# Designing a minibinder against a DUF2000 protein

The target is a DUF2000 domain-containing protein from Actinomycetes, and the sequence here may be just one domain of it. The site is a helical stretch with charged and nonpolar side chains, plus a nearby loop.

Target sequence: MPTNAPEPTSPPASGHLSSPAAHEELCVLVIDEELPRWLASNATAVLGVALGAHGLIQAGPELPDTDGHYHPGIGTTPLPVLASPREELPALRLKAINSNITVLDFNDAARNSRSYDEYEQKLLTESIGYLGLALFGARKAVKSVSGNLKSLR

The starting binder, a 94-residue helical minibinder: MSKYEAFYLVLRYIMALDKGRLTDGEEAERLREGFIEGINYLIKNFSKEEILELMRRFAPEYEDAFEEALDKGLSGEEFLEYFTRKALEVIARR

The predicted pose of the binder on its target:
Amino acid sequence: MPTNAPEPTSPPASGHLSSPAAHEELCVLVIDEELPRWLASNATAVLGVALGAHGLIQAGPELPDTDGHYHPGIGTTPLPVLASPREELPALRLKAINSNITVLDFNDAARNSRSYDEYEQKLLTESIGYLGLALFGARKAVKSVSGNLKSLR
Amino acid sequence: MSKYEAFYLVLRYIMALDKGRLTDGEEAERLREGFIEGINYLIKNFSKEEILELMRRFAPEYEDAFEEALDKGLSGEEFLEYFTRKALEVIARR
């Protein structure tokens, strides 16, 4: 018997109750507050793909709607998009790494590269700047790094 | 150099120290040199309160040791040596 009650609420936070002992995991994006909209949008998309590809965020199940159409699953983890001055991103990244947070980044070498080979060469030869970060880890740790940041725009 | 660039050099050293990752060799020497460069720039260009705000935000466990070194008027290698000794005391009490 299918007991799929159509619940309009997103369950990503509720669905992560399998381990209520200590901490929920949180994920936030931190984007350079001065990026133009098109680049901030691209940075969030790139980081979202990286989060999924690294297995940090999972897609939920396929779900029907009231018209009987099925929708592929979407990410089950909320992704608040926060803002930071660009010059603070290296320190935020370093603090996050040292707080046992998983950090993914979108940087200017990636932005300025047309291939992964070119990206590799820039990383080996140039000093890079950060444009955005994804922070994934224990709720308390992520809040300690990002809790004072405002939403992007 | 900016305030945050200077502070980043300081923070790299602090985080390496905090995690027990200061090894002998070229990388450790670069971290020490960076700390000295960063702290000298910060002391020359910013107030005690501005510098401690960065410490409170990014490395609060070491804020008091950092403040002590500032209050003693230390700079350069003397700051590094004093701060490192005090930070290691903080680490040992964990």
């Amino acid at each position: 018997m299918p007991t799929n009650a159509p619940e309009p609420t997103s369950p990503p936070a509720s669905g992560h109750l399998s381990s209520p002992a200590a901490h929920e995991e949180l994920c936030v994006l931190v984007i350079d507050e001065e990026l133009p909209r098109w680049l901030a949008s691209n940075a969030t998309a790139v980081l979202g793909v990286a989060l999924g590809a690294h297995g940090l965020i999972q897609a939920g199940p396929e779900l029907p709607d009231t018209d009987g159409h099925y929708h592929p699953g979407i990410g089950t983890t909320p992704l608040p998009v926060l803002a930071s001055p660009r010059e603070e991103l290296p320190a935020l990244r370093l603090k996050a790494i040292n707080s046992n947070i998983t950090v993914l980044d979108f940087n200017d070498a990636a932005r300025n590269s047309r291939s992964y080979d070119e990206y590799e060469q820039k990383l080996l030869t140039e000093s890079i700047g950060y444009l955005g970060l994804a922070l994934f880890g224990a709720r308390k740790a992520v809040k300690s790094v990002s809790g004072n940041l405002k939403s992007l725009r | 150099m900016s305030k945050y660039e200077a502070f980043y050099l300081v923070l790299r050293y602090i985080m390496a120290l905090d995690k027990g990752r200061l090894t002998d060799g070229e990388e450790a020497e670069r971290l020490r040199e960076g700390f000295i460069e960063g702290i000298n720039y910060l002391i020359k260009n910013f107030s005690k309160e501005e510098i401690l705000e960065l410490m409170r935000r990014f490395a609060p466990e070491y804020e008091d040791a950092f403040e002590e070194a500032l209050d003693k008027g230390l700079s350069g290698e003397e700051f590094l040596e004093y701060f490192t000794r005090k930070a290691l005391e903080v680490i040992a009490r964990r």

All structures and binding outcomes here are computed predictions, not measurements. Each round modifies the current lead, the best design so far, and is judged against it.

## Around the target's E87 and E88

Round 1 replaces Y with M at position 4, in the binder's first helix. The tyrosine lies against the target's E87 and E88 and hydrogen-bonds to E88. Introduced into this binder, the replacement is a large improvement for predicted binding, and the variant becomes the current lead. M4 touches both glutamates without the hydrogen bond. A flexible, nonpolar chain may fit their carbon stems better than a rigid ring does.

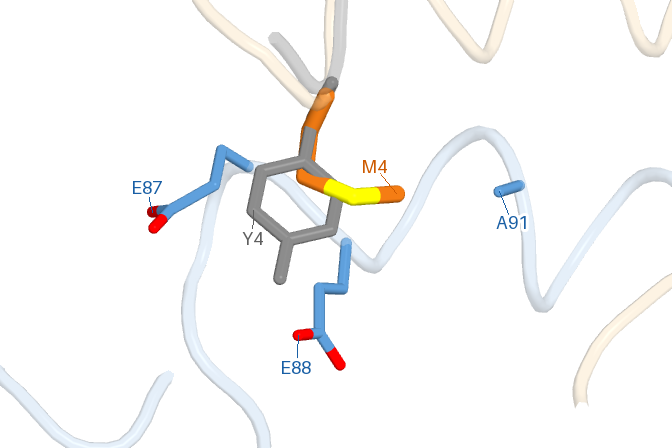
Y to M at position 4, with the old side chain in gray, the new one in orange, and the target's E87, E88 and A91 in blue. Only one of the repeated predictions is pictured each time, with dashes for its possible hydrogen bonds; some don't hold up in repeat predictions, and the text doesn't count them.

Round 2 tries R to D at position 57, in the binder's third helix. The arginine forms a salt bridge with the target's E88, and its backbone hydrogen-bonds to the target's K95. The replacement seems to diminish predicted affinity sharply. The backbone bond survives but the salt bridge is gone, and an acid probably sits uneasily near E88.

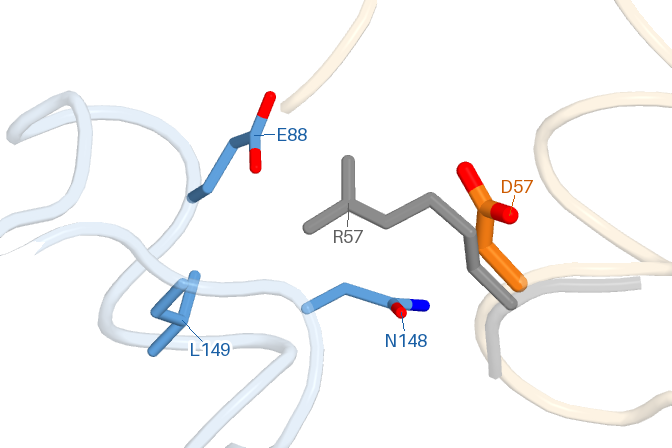
R to D at position 57, with the target's E88, N148 and L149.

Round 3 combines L to D at position 11 with R to Y at position 57. L11, in the binder's first helix, rests on the target's A91 and L94, while R57 pairs with E88. Our model estimates that the pair greatly diminishes binding. No reliable binding arrangement emerges. Putting a charge on a nonpolar patch and giving up a salt bridge could each hurt, and this round cannot separate them.

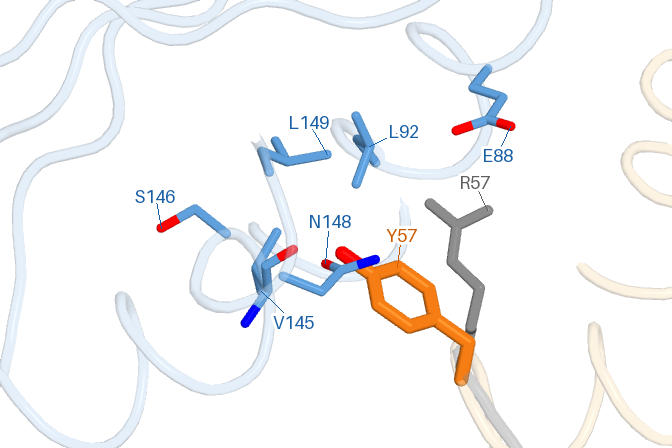
R to Y at position 57, overlaid on the earlier design's pose, near the target's E88, L92, N148 and L149.

Round 4 tests M to Q at position 4, where methionine lies along the target's E87 and E88. In this binder, the replacement is a major setback for predicted binding. The model cannot place the variant with confidence. Glutamine is about as long as methionine, which suggests that nonpolar character matters here as well as reach.

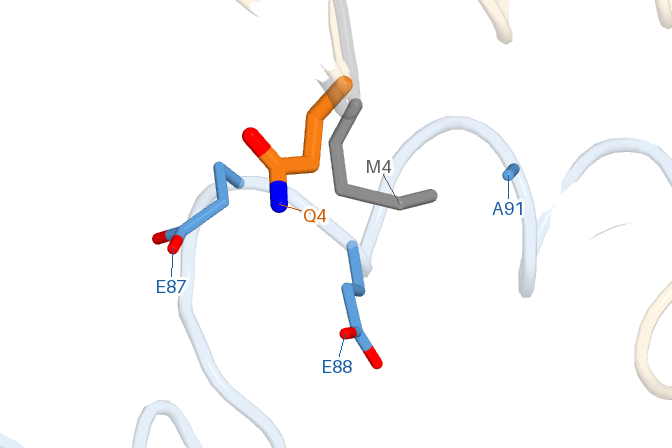
M to Q at position 4, beside the target's E87, E88 and A91.

Round 5 makes M to N at position 4, changing the same contact with the target's glutamates. This seems to lower modelled affinity steeply. Again the docking is uncertain. Asparagine is both shorter and more polar, so it probably covers their stems poorly.

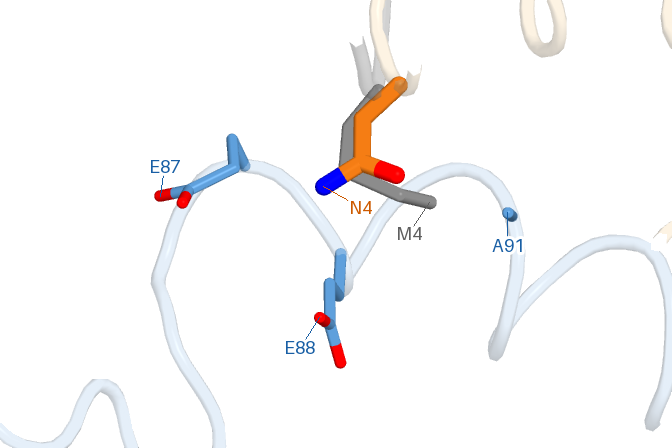
M to N at position 4, beside the target's E87, E88 and A91.

## The middle of the site and its flanks

Round 6 brings Y to D at position 8, in the binder's first helix. In the current lead, this ring leans on the target's P90 and L94. Our model estimates much weaker binding. D8 only grazes P90, A91 and L94. The binder's R12 and M15 also lose touch with L94, and its F58 with the target's K95. A small charged group seems unable to cover this nonpolar surface, and the loosening spreads.

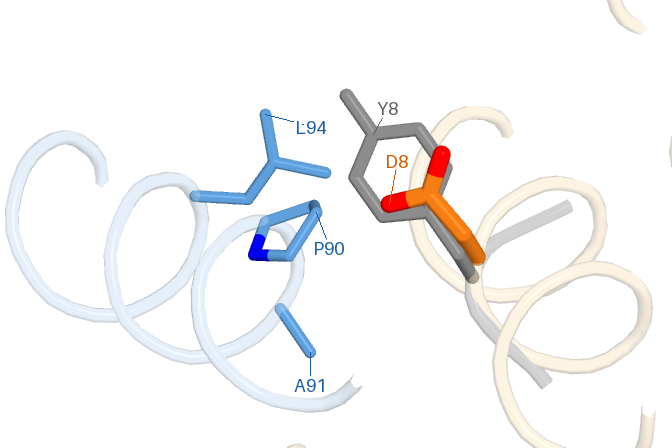
Y to D at position 8, facing the target's P90, A91 and L94.

Round 7 tries R to E at position 57, the salt-bridge partner of the target's E88. The replacement is a large setback for predicted binding. The variant has no dependable pose. Both acids fare badly here despite their different lengths, which points to charge as the likely problem.

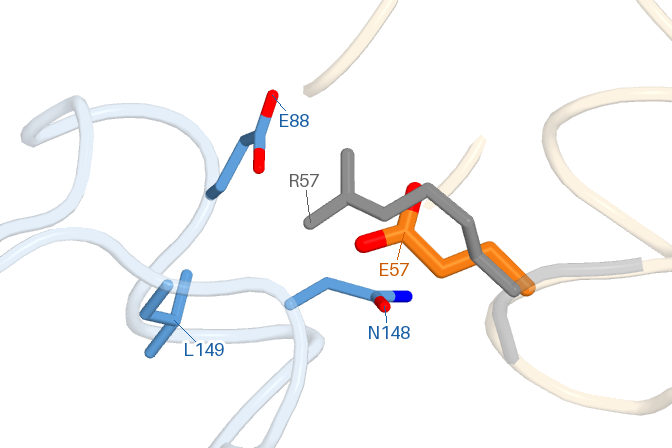
R to E at position 57, with the target's E88, N148 and L149.

Round 8 pairs Y to D at position 8 with L to R at position 11. The original residues together cover the target's P90, A91 and L94. The pair seems to diminish predicted affinity greatly. No convincing complex forms in the model. D8 is already costly alone, so the arginine's share is unknown.

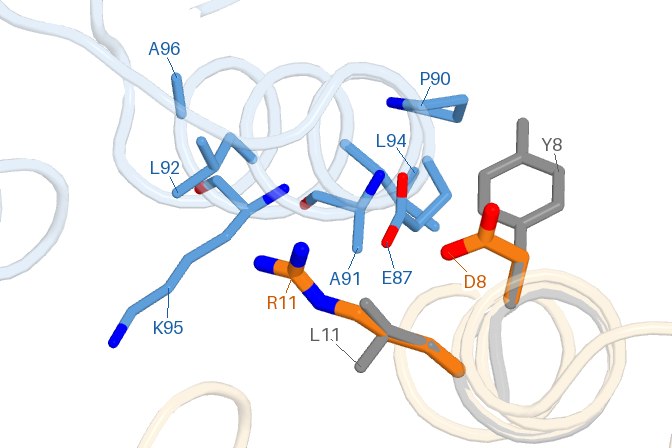
Y to D at position 8 and L to R at position 11, overlaid on the earlier design's pose, near the target's P90, A91, L94 and K95.

Round 9 changes only L to K at position 11, over the target's A91 and L94. Our model estimates that this severely diminishes binding. It finds no trustworthy placement. Lysine has plenty of hydrocarbon, but its charged tip would probably lose water here without gaining a partner.

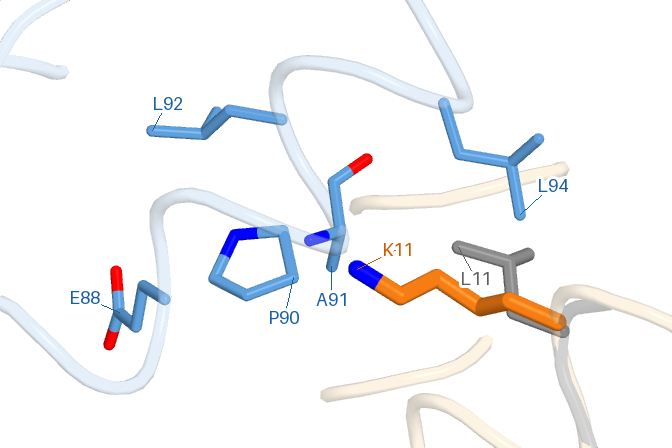
L to K at position 11, overlaid on the earlier design's pose, near the target's P90, A91 and L94.

Round 10 combines G to I at position 38 with F to Y at position 58. G38, in the binder's second helix, has no consistent contact with the target. F58, in the third, nestles against the target's A91, L92 and K95. Together, the replacements are a major setback for predicted binding. The binding geometry becomes uncertain. The added hydroxyl may not suit a largely nonpolar spot, or isoleucine may crowd the binder's own helices, but neither is tested alone.

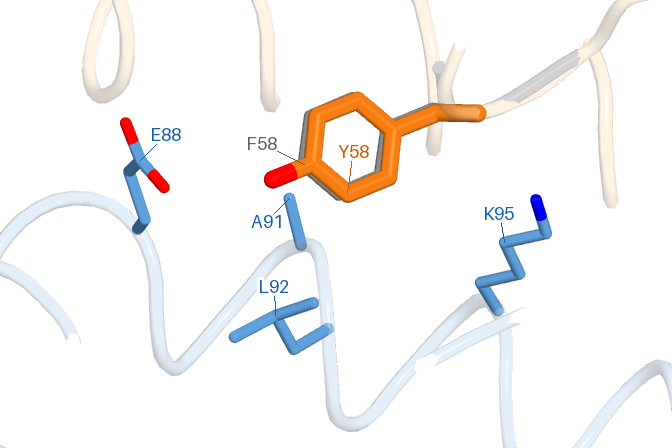
F to Y at position 58, overlaid on the earlier design's pose, near the target's A91, L92 and K95.

## Along the binder's first helix

Round 11 makes M to L at position 4 and M to F at position 15. M4 touches the target's E87 and E88. M15 lies against the target's L94 and N98, with a backbone hydrogen bond to N98. The pair seems to diminish predicted affinity. L4 keeps both glutamate contacts, while F15 adds the target's K95 to L94 and N98 but lacks the backbone bond. The contacts do not clearly explain the decline, and either replacement could be responsible.

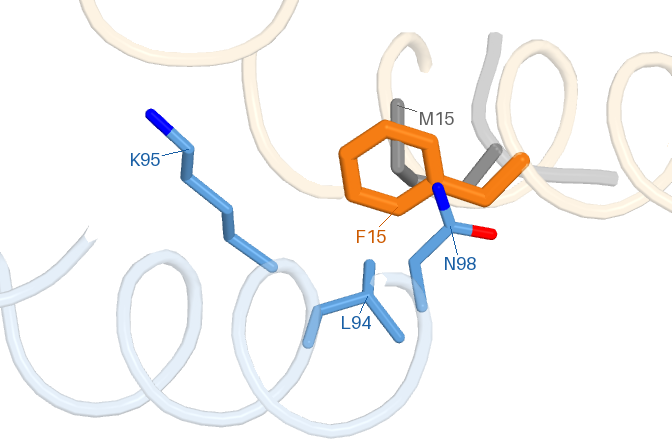
M to F at position 15, with the target's L94, K95 and N98.

Round 12 combines M to Y at position 15 with K to Q at position 19. M15 meets the target's L94 and N98, while K19 touches N98 and hydrogen-bonds to its backbone. Our model estimates that the pair greatly boosts binding, so this becomes the current lead, with M4 retained. Y15 spans L94, K95 and N98, though without methionine's backbone bond. Q19 keeps lysine's contacts and adds a hydrogen bond to the N98 side chain. Broader coverage and amide-to-amide pairing could both help, so the credit stays with the pair.

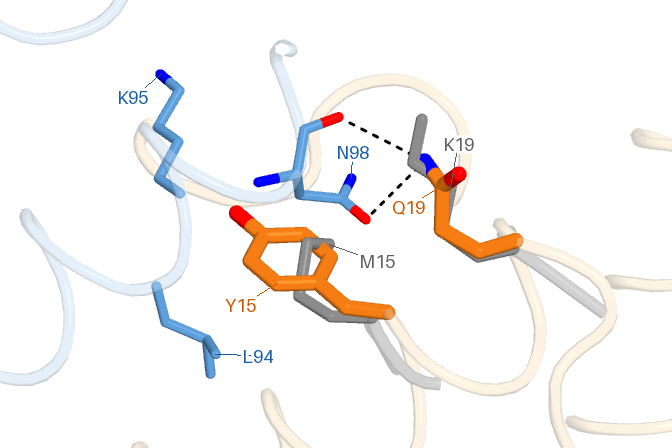
M to Y at position 15 and K to Q at position 19, with the target's L94, K95 and N98.

Round 13 revisits M to Q at position 4 in the new lead, where M4 still rests on the target's E87 and E88. The replacement is a large setback for predicted binding. This time the model places the binder, and Q4 touches both glutamates. The contacts alone do not explain the loss, though a polar amide may be costlier to pull out of water than methionine.

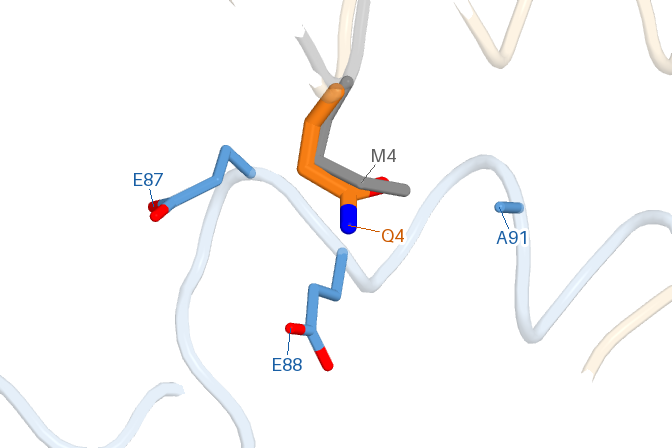
M to Q at position 4 in the updated lead, beside the target's E87, E88 and A91.

Round 14 tries Y to V at position 15, where the ring covers the target's L94, K95 and N98. This seems to cut modelled affinity sharply. V15 retains L94 and N98 but no longer reaches K95. Valine is probably too short to fill the space, and its branching also suits a helix poorly.

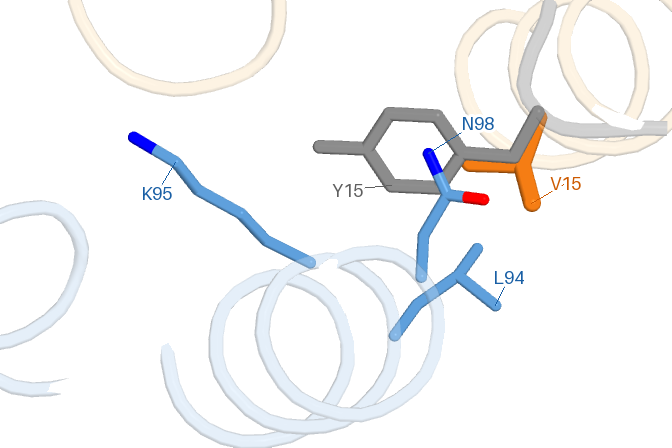
Y to V at position 15, with the target's L94, K95 and N98.

Round 15 tests Y to H at position 15, on that same target surface of L94, K95 and N98. Our model estimates that binding falls a long way. H15 keeps L94 and N98 but touches the target's I97 in place of K95. The binder's R12 also loses L94, and its Q19 no longer rests against N98. The smaller, more polar ring apparently sits differently and unsettles its neighbors.

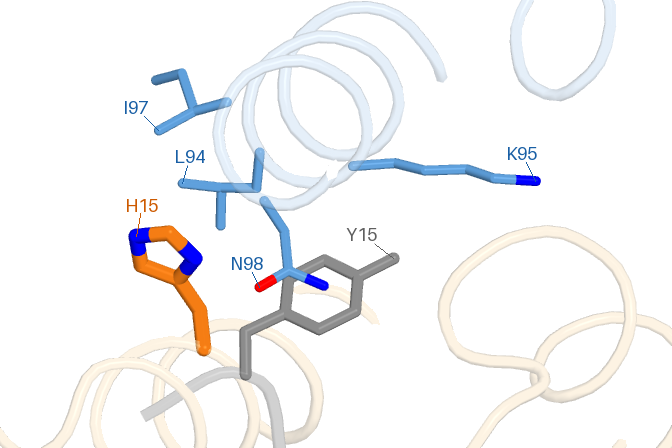
Y to H at position 15, with the target's L94, K95, I97 and N98.

Round 16 makes L to I at position 11, where leucine meets the target's A91 and L94. Introduced into this binder, the replacement is a setback for predicted binding. I11 only brushes L94, and the binder's Y8 loses the contact it has with A91 in the current lead. The two side chains are isomers, so shape is the likely cause: isoleucine branches closer to the backbone.

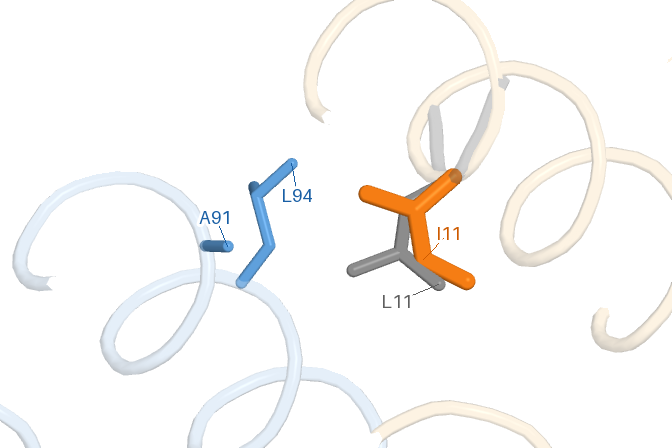
L to I at position 11, facing the target's A91 and L94.

Round 17 tries M to S at position 4, alongside the target's E87 and E88. It seems to diminish predicted affinity greatly. S4 touches only E87. Serine is probably too short and polar to stand in for methionine.

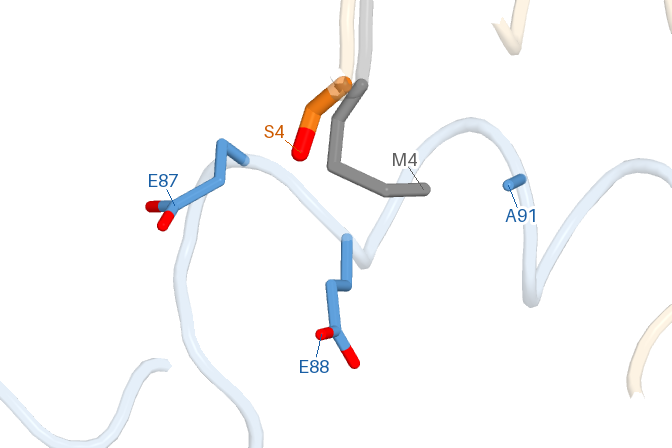
M to S at position 4, beside the target's E87, E88 and A91.

## The whole interface

The best design comes from round 12 and carries Y to M at position 4, M to Y at position 15 and K to Q at position 19. It is predicted to bind far better than the start, with a confidently modelled interface.

Final sequence: MSKMEAFYLVLRYIYALDQGRLTDGEEAERLREGFIEGINYLIKNFSKEEILELMRRFAPEYEDAFEEALDKGLSGEEFLEYFTRKALEVIARR

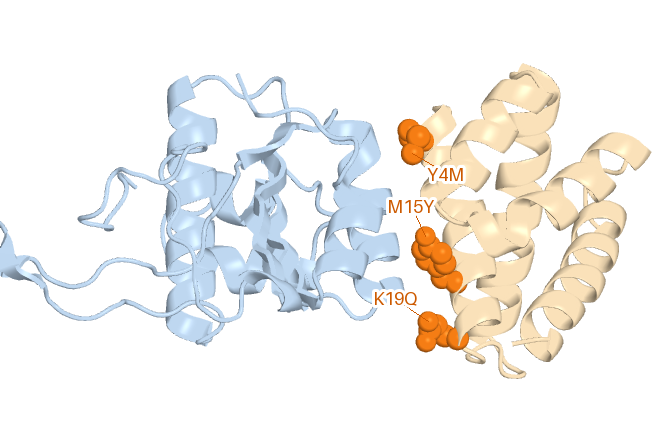
The final complex, with the target in pale blue, the binder in pale orange, and side chains that differ from the start as orange spheres.

The predictions favor nonpolar coverage of the target's helix, supported by polar partners at either end. On the binder's first helix, that means flexible methionine at position 4 against the target's E87 and E88, a broad ring such as tyrosine at 8 over P90, A91 and L94, and leucine at 11 on A91 and L94. Tyrosine at 15 spans the target's L94, K95 and N98, together with glutamine at 19 hydrogen-bonding to N98. The binder's R12 also touches L94 and its D18 hydrogen-bonds to N98, though neither is varied.

On the binder's third helix, the predictions favor keeping positively charged R57 opposite the target's E88. F58 covers the target's A91, L92 and K95, though its importance is not isolated. The replacements to avoid, by these predictions, are acids at binder positions 8 and 57, a charge or isoleucine at 11, glutamine, asparagine or serine at 4, and valine or histidine at 15.